Client: An arginine on a target loop meets several residues of my nanobody. The target is a MerR HTH family regulatory protein from Flavobacteriales.

Target: MNERISIEEIIRIYKIDHSFLDQLIDLELLHPETDNRIRYIIYEELPHLERFANWHYDLDINLPGIEIIHRLLNQLEDLKNQNRRLLQNVSKFENWEDAEI

Starting nanobody: QLQLQESGPGLVKPSETLSLTCTVSGGSISISGWAWGWIRQPPGKGLEWIGDIDHTGITAYNPSLENRVTISVDTSKNQFSLKLSSVTAADTAVYYCAKIVYFDSGSIDVRVRGQGTLVTVSS

Consultant: That is Arg37, numbering sequentially along each chain rather than by an antibody scheme. Target Arg39 lies on a strand, while helices present Ile25 and the acidic Asp22 and Asp26. Every structure and binding effect here is a prediction, not a measurement.

Client: All replacements are in the binder, each design compared with the best so far, the parent. Does Asp104Arg leave affinity intact?

Consultant: No, predicted affinity drops sharply. In CDR3, Asp104 hydrogen-bonds to target Ser6 and makes a backbone hydrogen bond with Glu8. Arginine looks suited to the negative Glu8 and Glu9, yet the design cannot be placed reliably. Perhaps fit outweighs charge here.

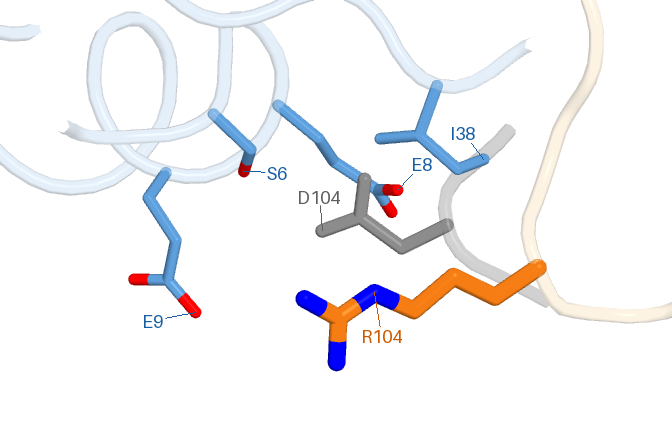
Asp104Arg overlaid on the parent's pose near target Ser6, Glu8 and Glu9, with the old side chain gray, the new orange and target residues blue. Here and below, any dashes link polar atoms that lie close in one sampled model; the discussion ignores those that don't recur across predictions.

Client: How does Lys99Asp with Val101Thr stack up against the parent?

Consultant: Behind it in predicted binding. In CDR3, Lys99 forms a salt bridge with target Asp26, and Val101 rests against Arg39. No dependable pose emerges; acid facing acid may hurt, but neither replacement is isolated.

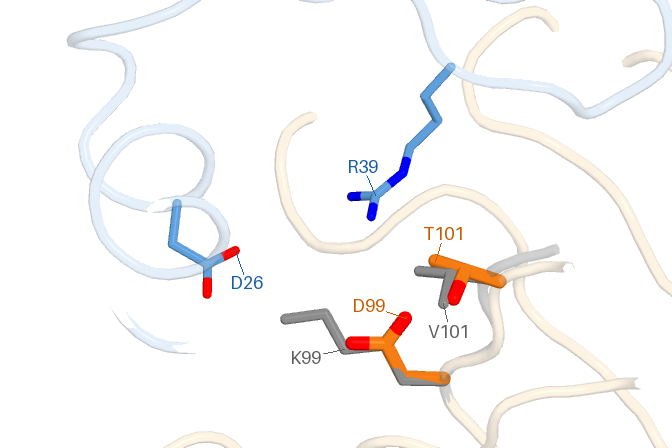
Lys99Asp and Val101Thr overlaid near target Asp26 and Arg39.

Client: Suppose I introduce Thr59Ile and Ala60Pro. What happens?

Consultant: Predicted binding decreases. Both original CDR2 residues only graze target Arg37. Proline might distort the backbone, but the new arrangement is uncertain.

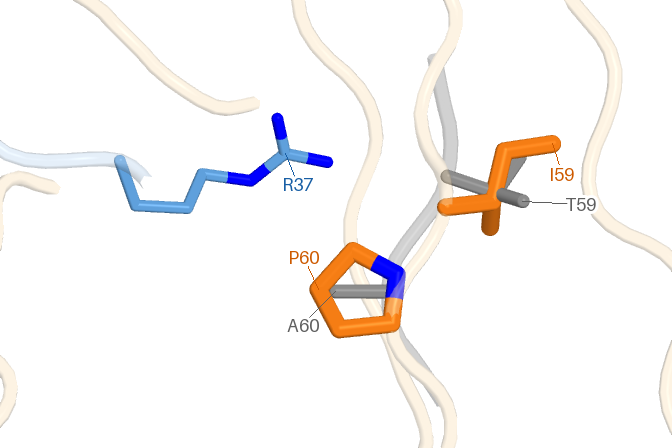
Thr59Ile and Ala60Pro overlaid near target Arg37.

Client: How would Trp34Tyr, Ile58Ser and Phe103Thr change engagement?

Consultant: They weaken modelled engagement, leaving the pose unresolved. Trp34 in CDR1 covers target Asp22, Ile25 and Asp26 and hydrogen-bonds to Asp26, which a smaller ring may not manage. Ile58 has a backbone hydrogen bond with target Arg37 and Phe103 is peripheral, but blame cannot be apportioned.

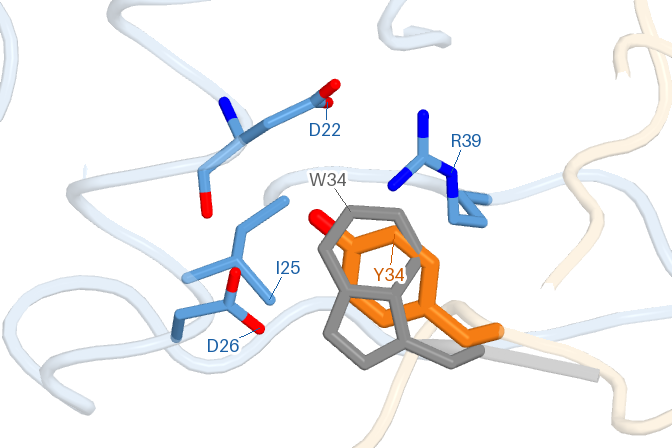
Trp34Tyr overlaid near target Asp22, Ile25 and Asp26.

Client: Does affinity survive Ile31Asp, Asp54Thr and Phe103Leu intact?

Consultant: No, it is predicted to drop. Ile31 in CDR1 lies against target Ile25, Asp26 and Glu28, where another acid could be repelled. Threonine also cannot reproduce Asp54's salt bridge to target Arg37. Without a trustworthy pose, both explanations are tentative.

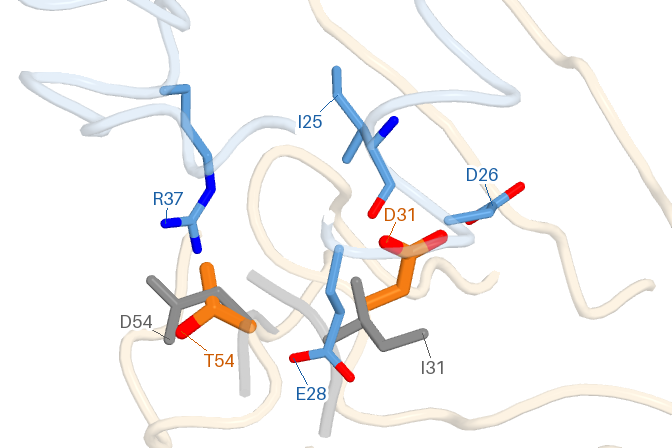
Ile31Asp and Asp54Thr overlaid near target Ile25, Asp26, Glu28 and Arg37.

Client: Where does a design with Gly33His, Ile53Val and Val101Tyr stand?

Consultant: Behind the parent in computed binding. Gly33 makes a backbone hydrogen bond with target Arg39, which Val101 also contacts; Ile53 hardly reaches the target. The design finds no clear placement, possibly because the added rings crowd Arg39.

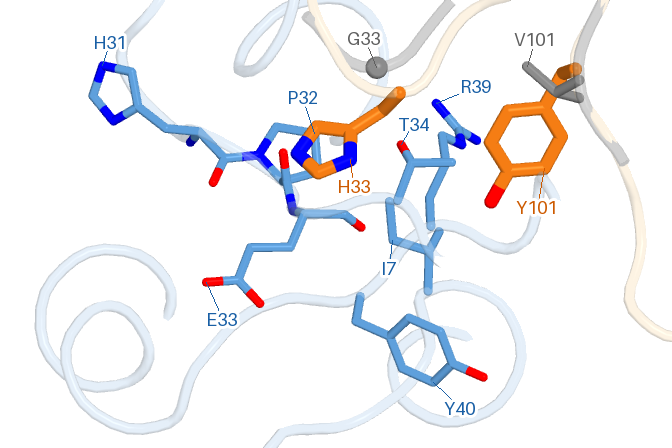
Gly33His and Val101Tyr overlaid near target Pro32, Thr34 and Arg39.

Client: What happens if I introduce Tyr102Asp alone?

Consultant: Expected binding decreases. This CDR3 tyrosine leans on target Arg37. Aspartate offers a complementary charge but yields no convincing pose, suggesting that the ring's broad surface matters more.

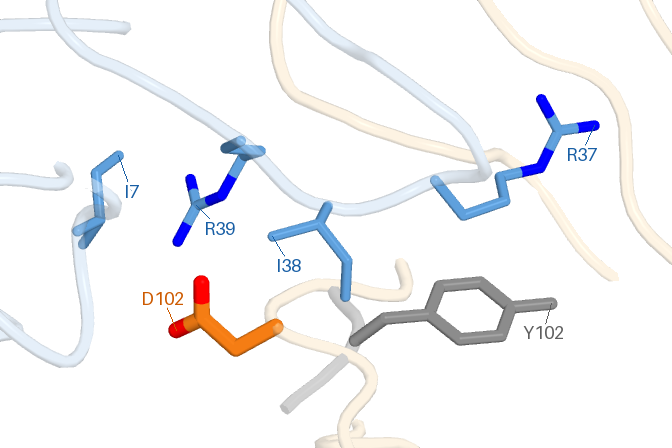
Tyr102Asp overlaid near target Arg37, Ile38 and Arg39.

Client: How would Ile58Ser, Ala60Glu and Arg111Met affect engagement?

Consultant: They strengthen predicted engagement, making this design the parent. In CDR2, Ser58 keeps the backbone bond with target Arg37, and Glu60 now presses against that arginine. In CDR3, Met111 gives up Arg111's contact with target His18 and salt bridge to Asp22. Binder Trp34 replaces Val101 against target Arg39. The gain belongs to the combination.

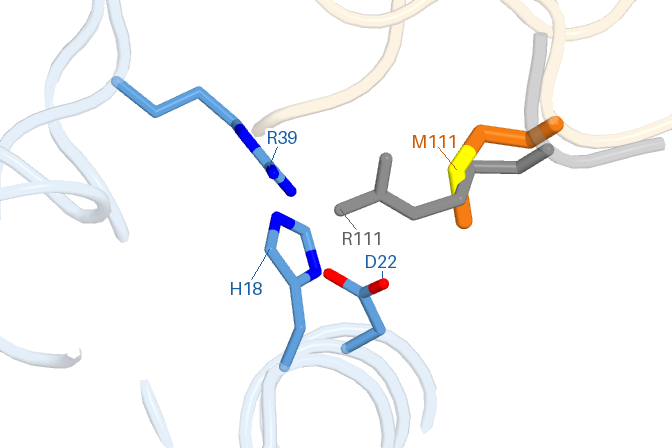
Arg111Met beside target His18, Asp22 and Arg39.

Client: Does reverting with Met111Arg leave affinity intact?

Consultant: Predicted affinity actually increases. Contact with target His18 and the Asp22 salt bridge return, apparently outweighing repulsion from Arg39, where binder Val101 takes over from Trp34 again. So methionine was a cost, and the earlier gain points to Ser58, Glu60 or both. This becomes the parent.

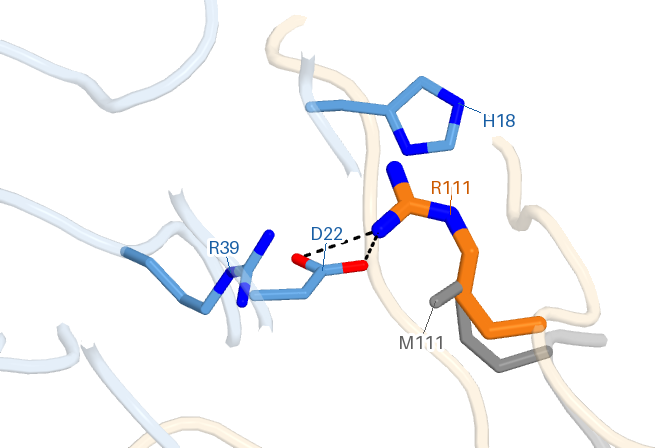
Met111Arg beside target His18, Asp22 and Arg39.

Client: How does Tyr102Glu with Arg111His compare?

Consultant: Far behind in predicted binding, with no reliable pose. The ring against target Arg37 is gone, and histidine, shorter and mostly neutral, is probably a poor substitute in the bridge to target Asp22.

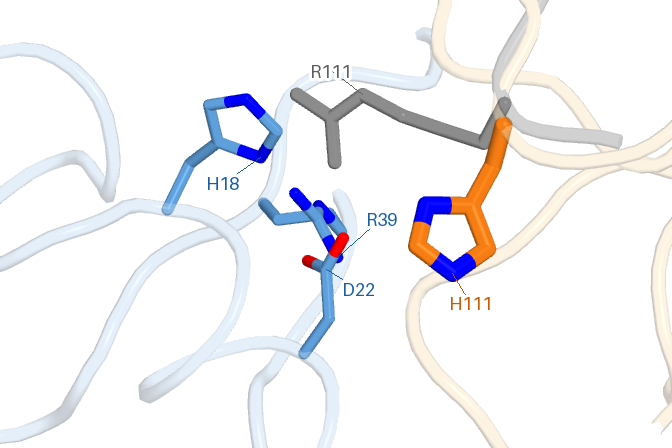
Arg111His overlaid near target His18, Asp22 and Arg39.

Client: Say I introduce Ala35Phe and Ser107Asp. What happens?

Consultant: Modelled binding increases, and both carry forward. In CDR1, Ala35 only brushes target Arg37, whereas phenylalanine settles against Thr34 and Arg37. Binder Ser58 gains a hydrogen bond to Arg37 and Gly33 recovers its backbone bond with target Arg39, although Asp54 loses its salt bridge. Position 107 has no lasting contact either way, so better packing is the likelier explanation, though unproven.

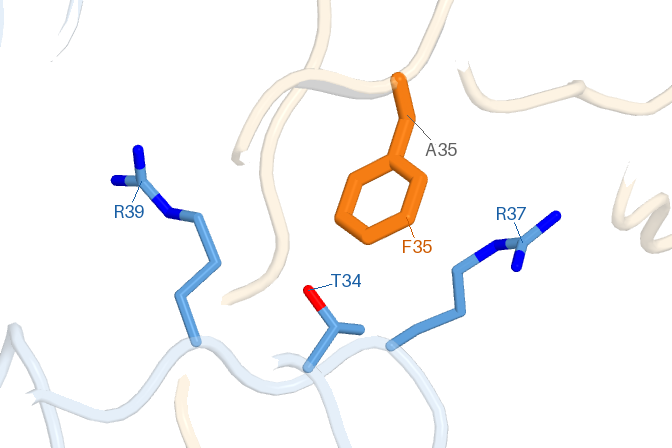
Ala35Phe beside target Thr34, Arg37 and Arg39.

Client: How would Asp52Leu, Ile53Thr and Glu60Leu change engagement?

Consultant: They greatly weaken predicted engagement. Asp52's salt bridge and backbone bond with target Arg37 vanish, as do Ser58's hydrogen bonds and Val101's contact with target Arg39. Leu60 scarcely reaches Arg37 and Thr53 makes no steady contact, though Thr59 gains a backbone bond. Arg37 seems to need polar CDR2 partners.

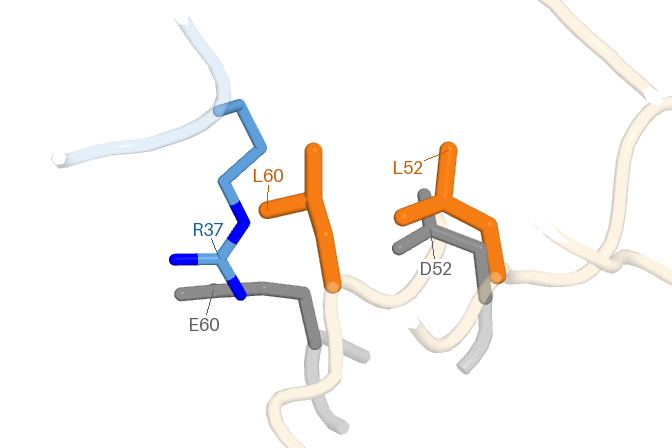
Asp52Leu and Glu60Leu beside target Arg37.

Client: Do Ile31Met and Tyr102His preserve affinity?

Consultant: No, computed affinity falls steeply. Met31 retains target Asp26 and Glu28 but loses the hydrophobic Ile25. His102 still meets target Arg37, and Glu60 gains a salt bridge there, while Asp104 loses its bond to target Ser6. These modest shifts don't fully explain so large a fall.

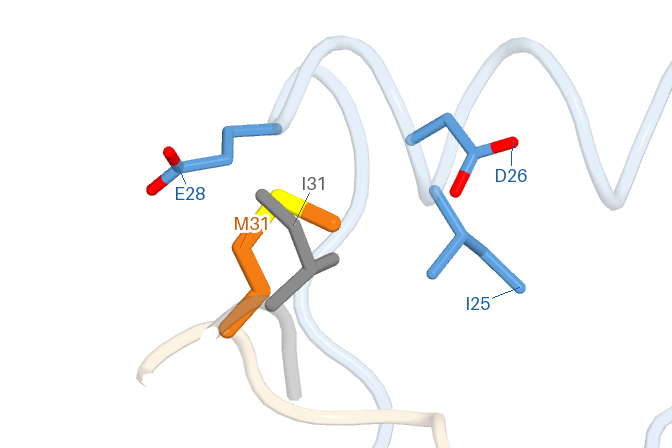
Ile31Met beside target Ile25, Asp26 and Glu28.

Client: How does Phe35Arg stack up?

Consultant: Behind the parent in predicted binding. Arginine loses target Thr34 and only skims Arg37. Binder Asp52 releases Arg37 and Ile31 leaves target Glu28, although Glu60 gains a salt bridge to Arg37. Like alanine, arginine seems unable to supply the ring's packing, and it may repel Arg37.

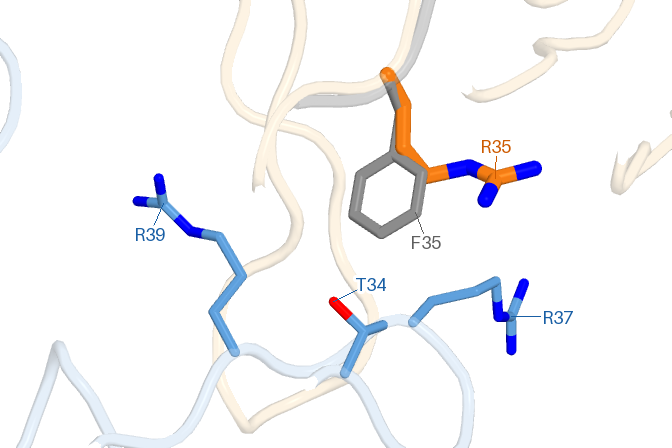
Phe35Arg beside target Thr34, Arg37 and Arg39.

Client: What if I introduce Thr56Asn?

Consultant: Predicted binding stays about level, and the parent is retained. Neither residue at this CDR2 position holds a target contact. Binder Ser32 loses a hydrogen bond to the backbone of target Pro32, apparently at little cost.

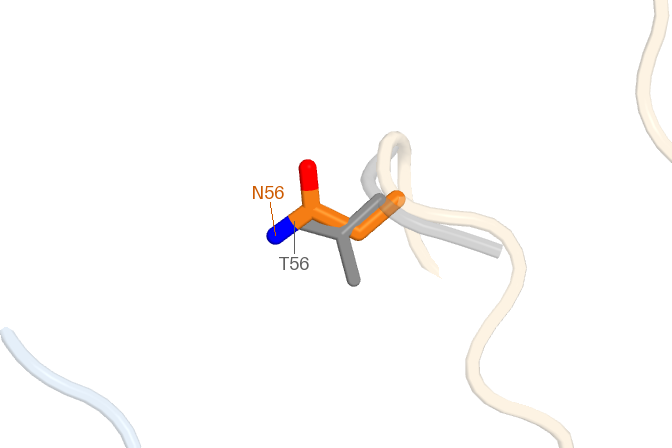
Thr56Asn, with no target residue close enough to draw.

Client: How would Tyr102Ser alter engagement?

Consultant: It weakens modelled engagement. Serine still contacts target Arg37 and even hydrogen-bonds to it, but Asp52's backbone bond and Ser58's hydrogen bonds to that arginine disappear. Tyrosine's ring may hold Arg37 in position for CDR2.

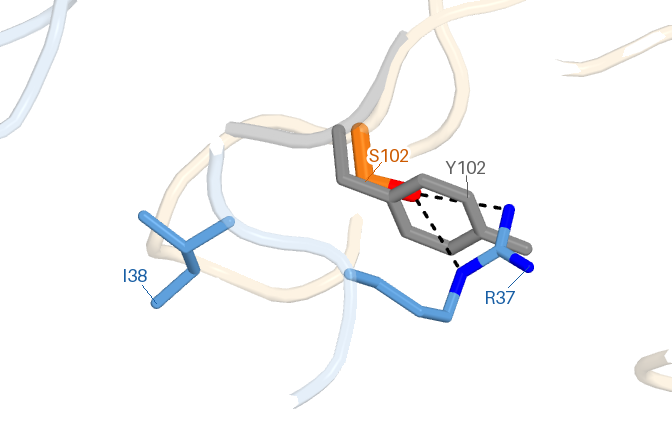
Tyr102Ser beside target Arg37 and Ile38.

Client: Do Phe35Glu, Tyr102Gly and Arg111Tyr leave affinity intact?

Consultant: No, expected affinity drops sharply, and no credible pose remains. The design removes the rings against target Arg37 and the charge that pairs with target Asp22; each loss could contribute.

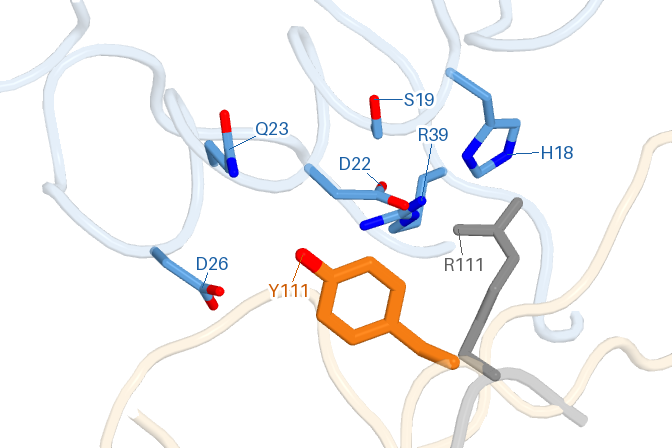
Arg111Tyr overlaid near target His18, Asp22 and Asp26.

Client: Which design comes out best overall?

Consultant: The one carrying Ala35Phe, Ile58Ser, Ala60Glu and Ser107Asp. Its predicted binding is far better than the start's, and its interface is modelled with confidence.

Final nanobody: QLQLQESGPGLVKPSETLSLTCTVSGGSISISGWFWGWIRQPPGKGLEWIGDIDHTGSTEYNPSLENRVTISVDTSKNQFSLKLSSVTAADTAVYYCAKIVYFDSGDIDVRVRGQGTLVTVSS

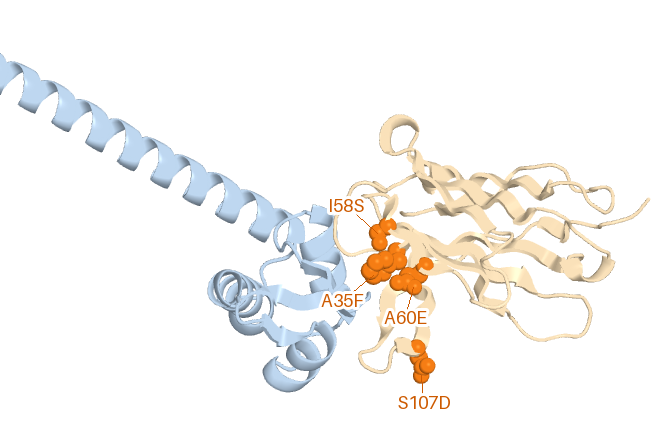
The final complex, target pale blue and binder pale orange, with side chains that differ from the start as orange spheres.

Client: So what does this target want from a binder?

Consultant: The predictions favor surrounding target Arg37 with aromatic rings, Phe35 and Tyr102, and polar partners, Asp52, Ser58 and Glu60. Along the target's acidic helix, they favor Ile31 and Trp34 covering Ile25, with positive Lys99 and Arg111 pairing with Asp26 and Asp22 respectively. Compact Gly33 and Val101 suit target Arg39, and Asp104 suits target Ser6. Binder position 56 appears more tolerant.

The evidence is cleanest at positions 35, 102, 104 and 111; the other interface preferences rest on contacts and combined replacements. The predictions disfavor removing the rings around Arg37, making its acidic partners hydrophobic, facing the acidic helix with acids, and choosing a side chain by charge alone.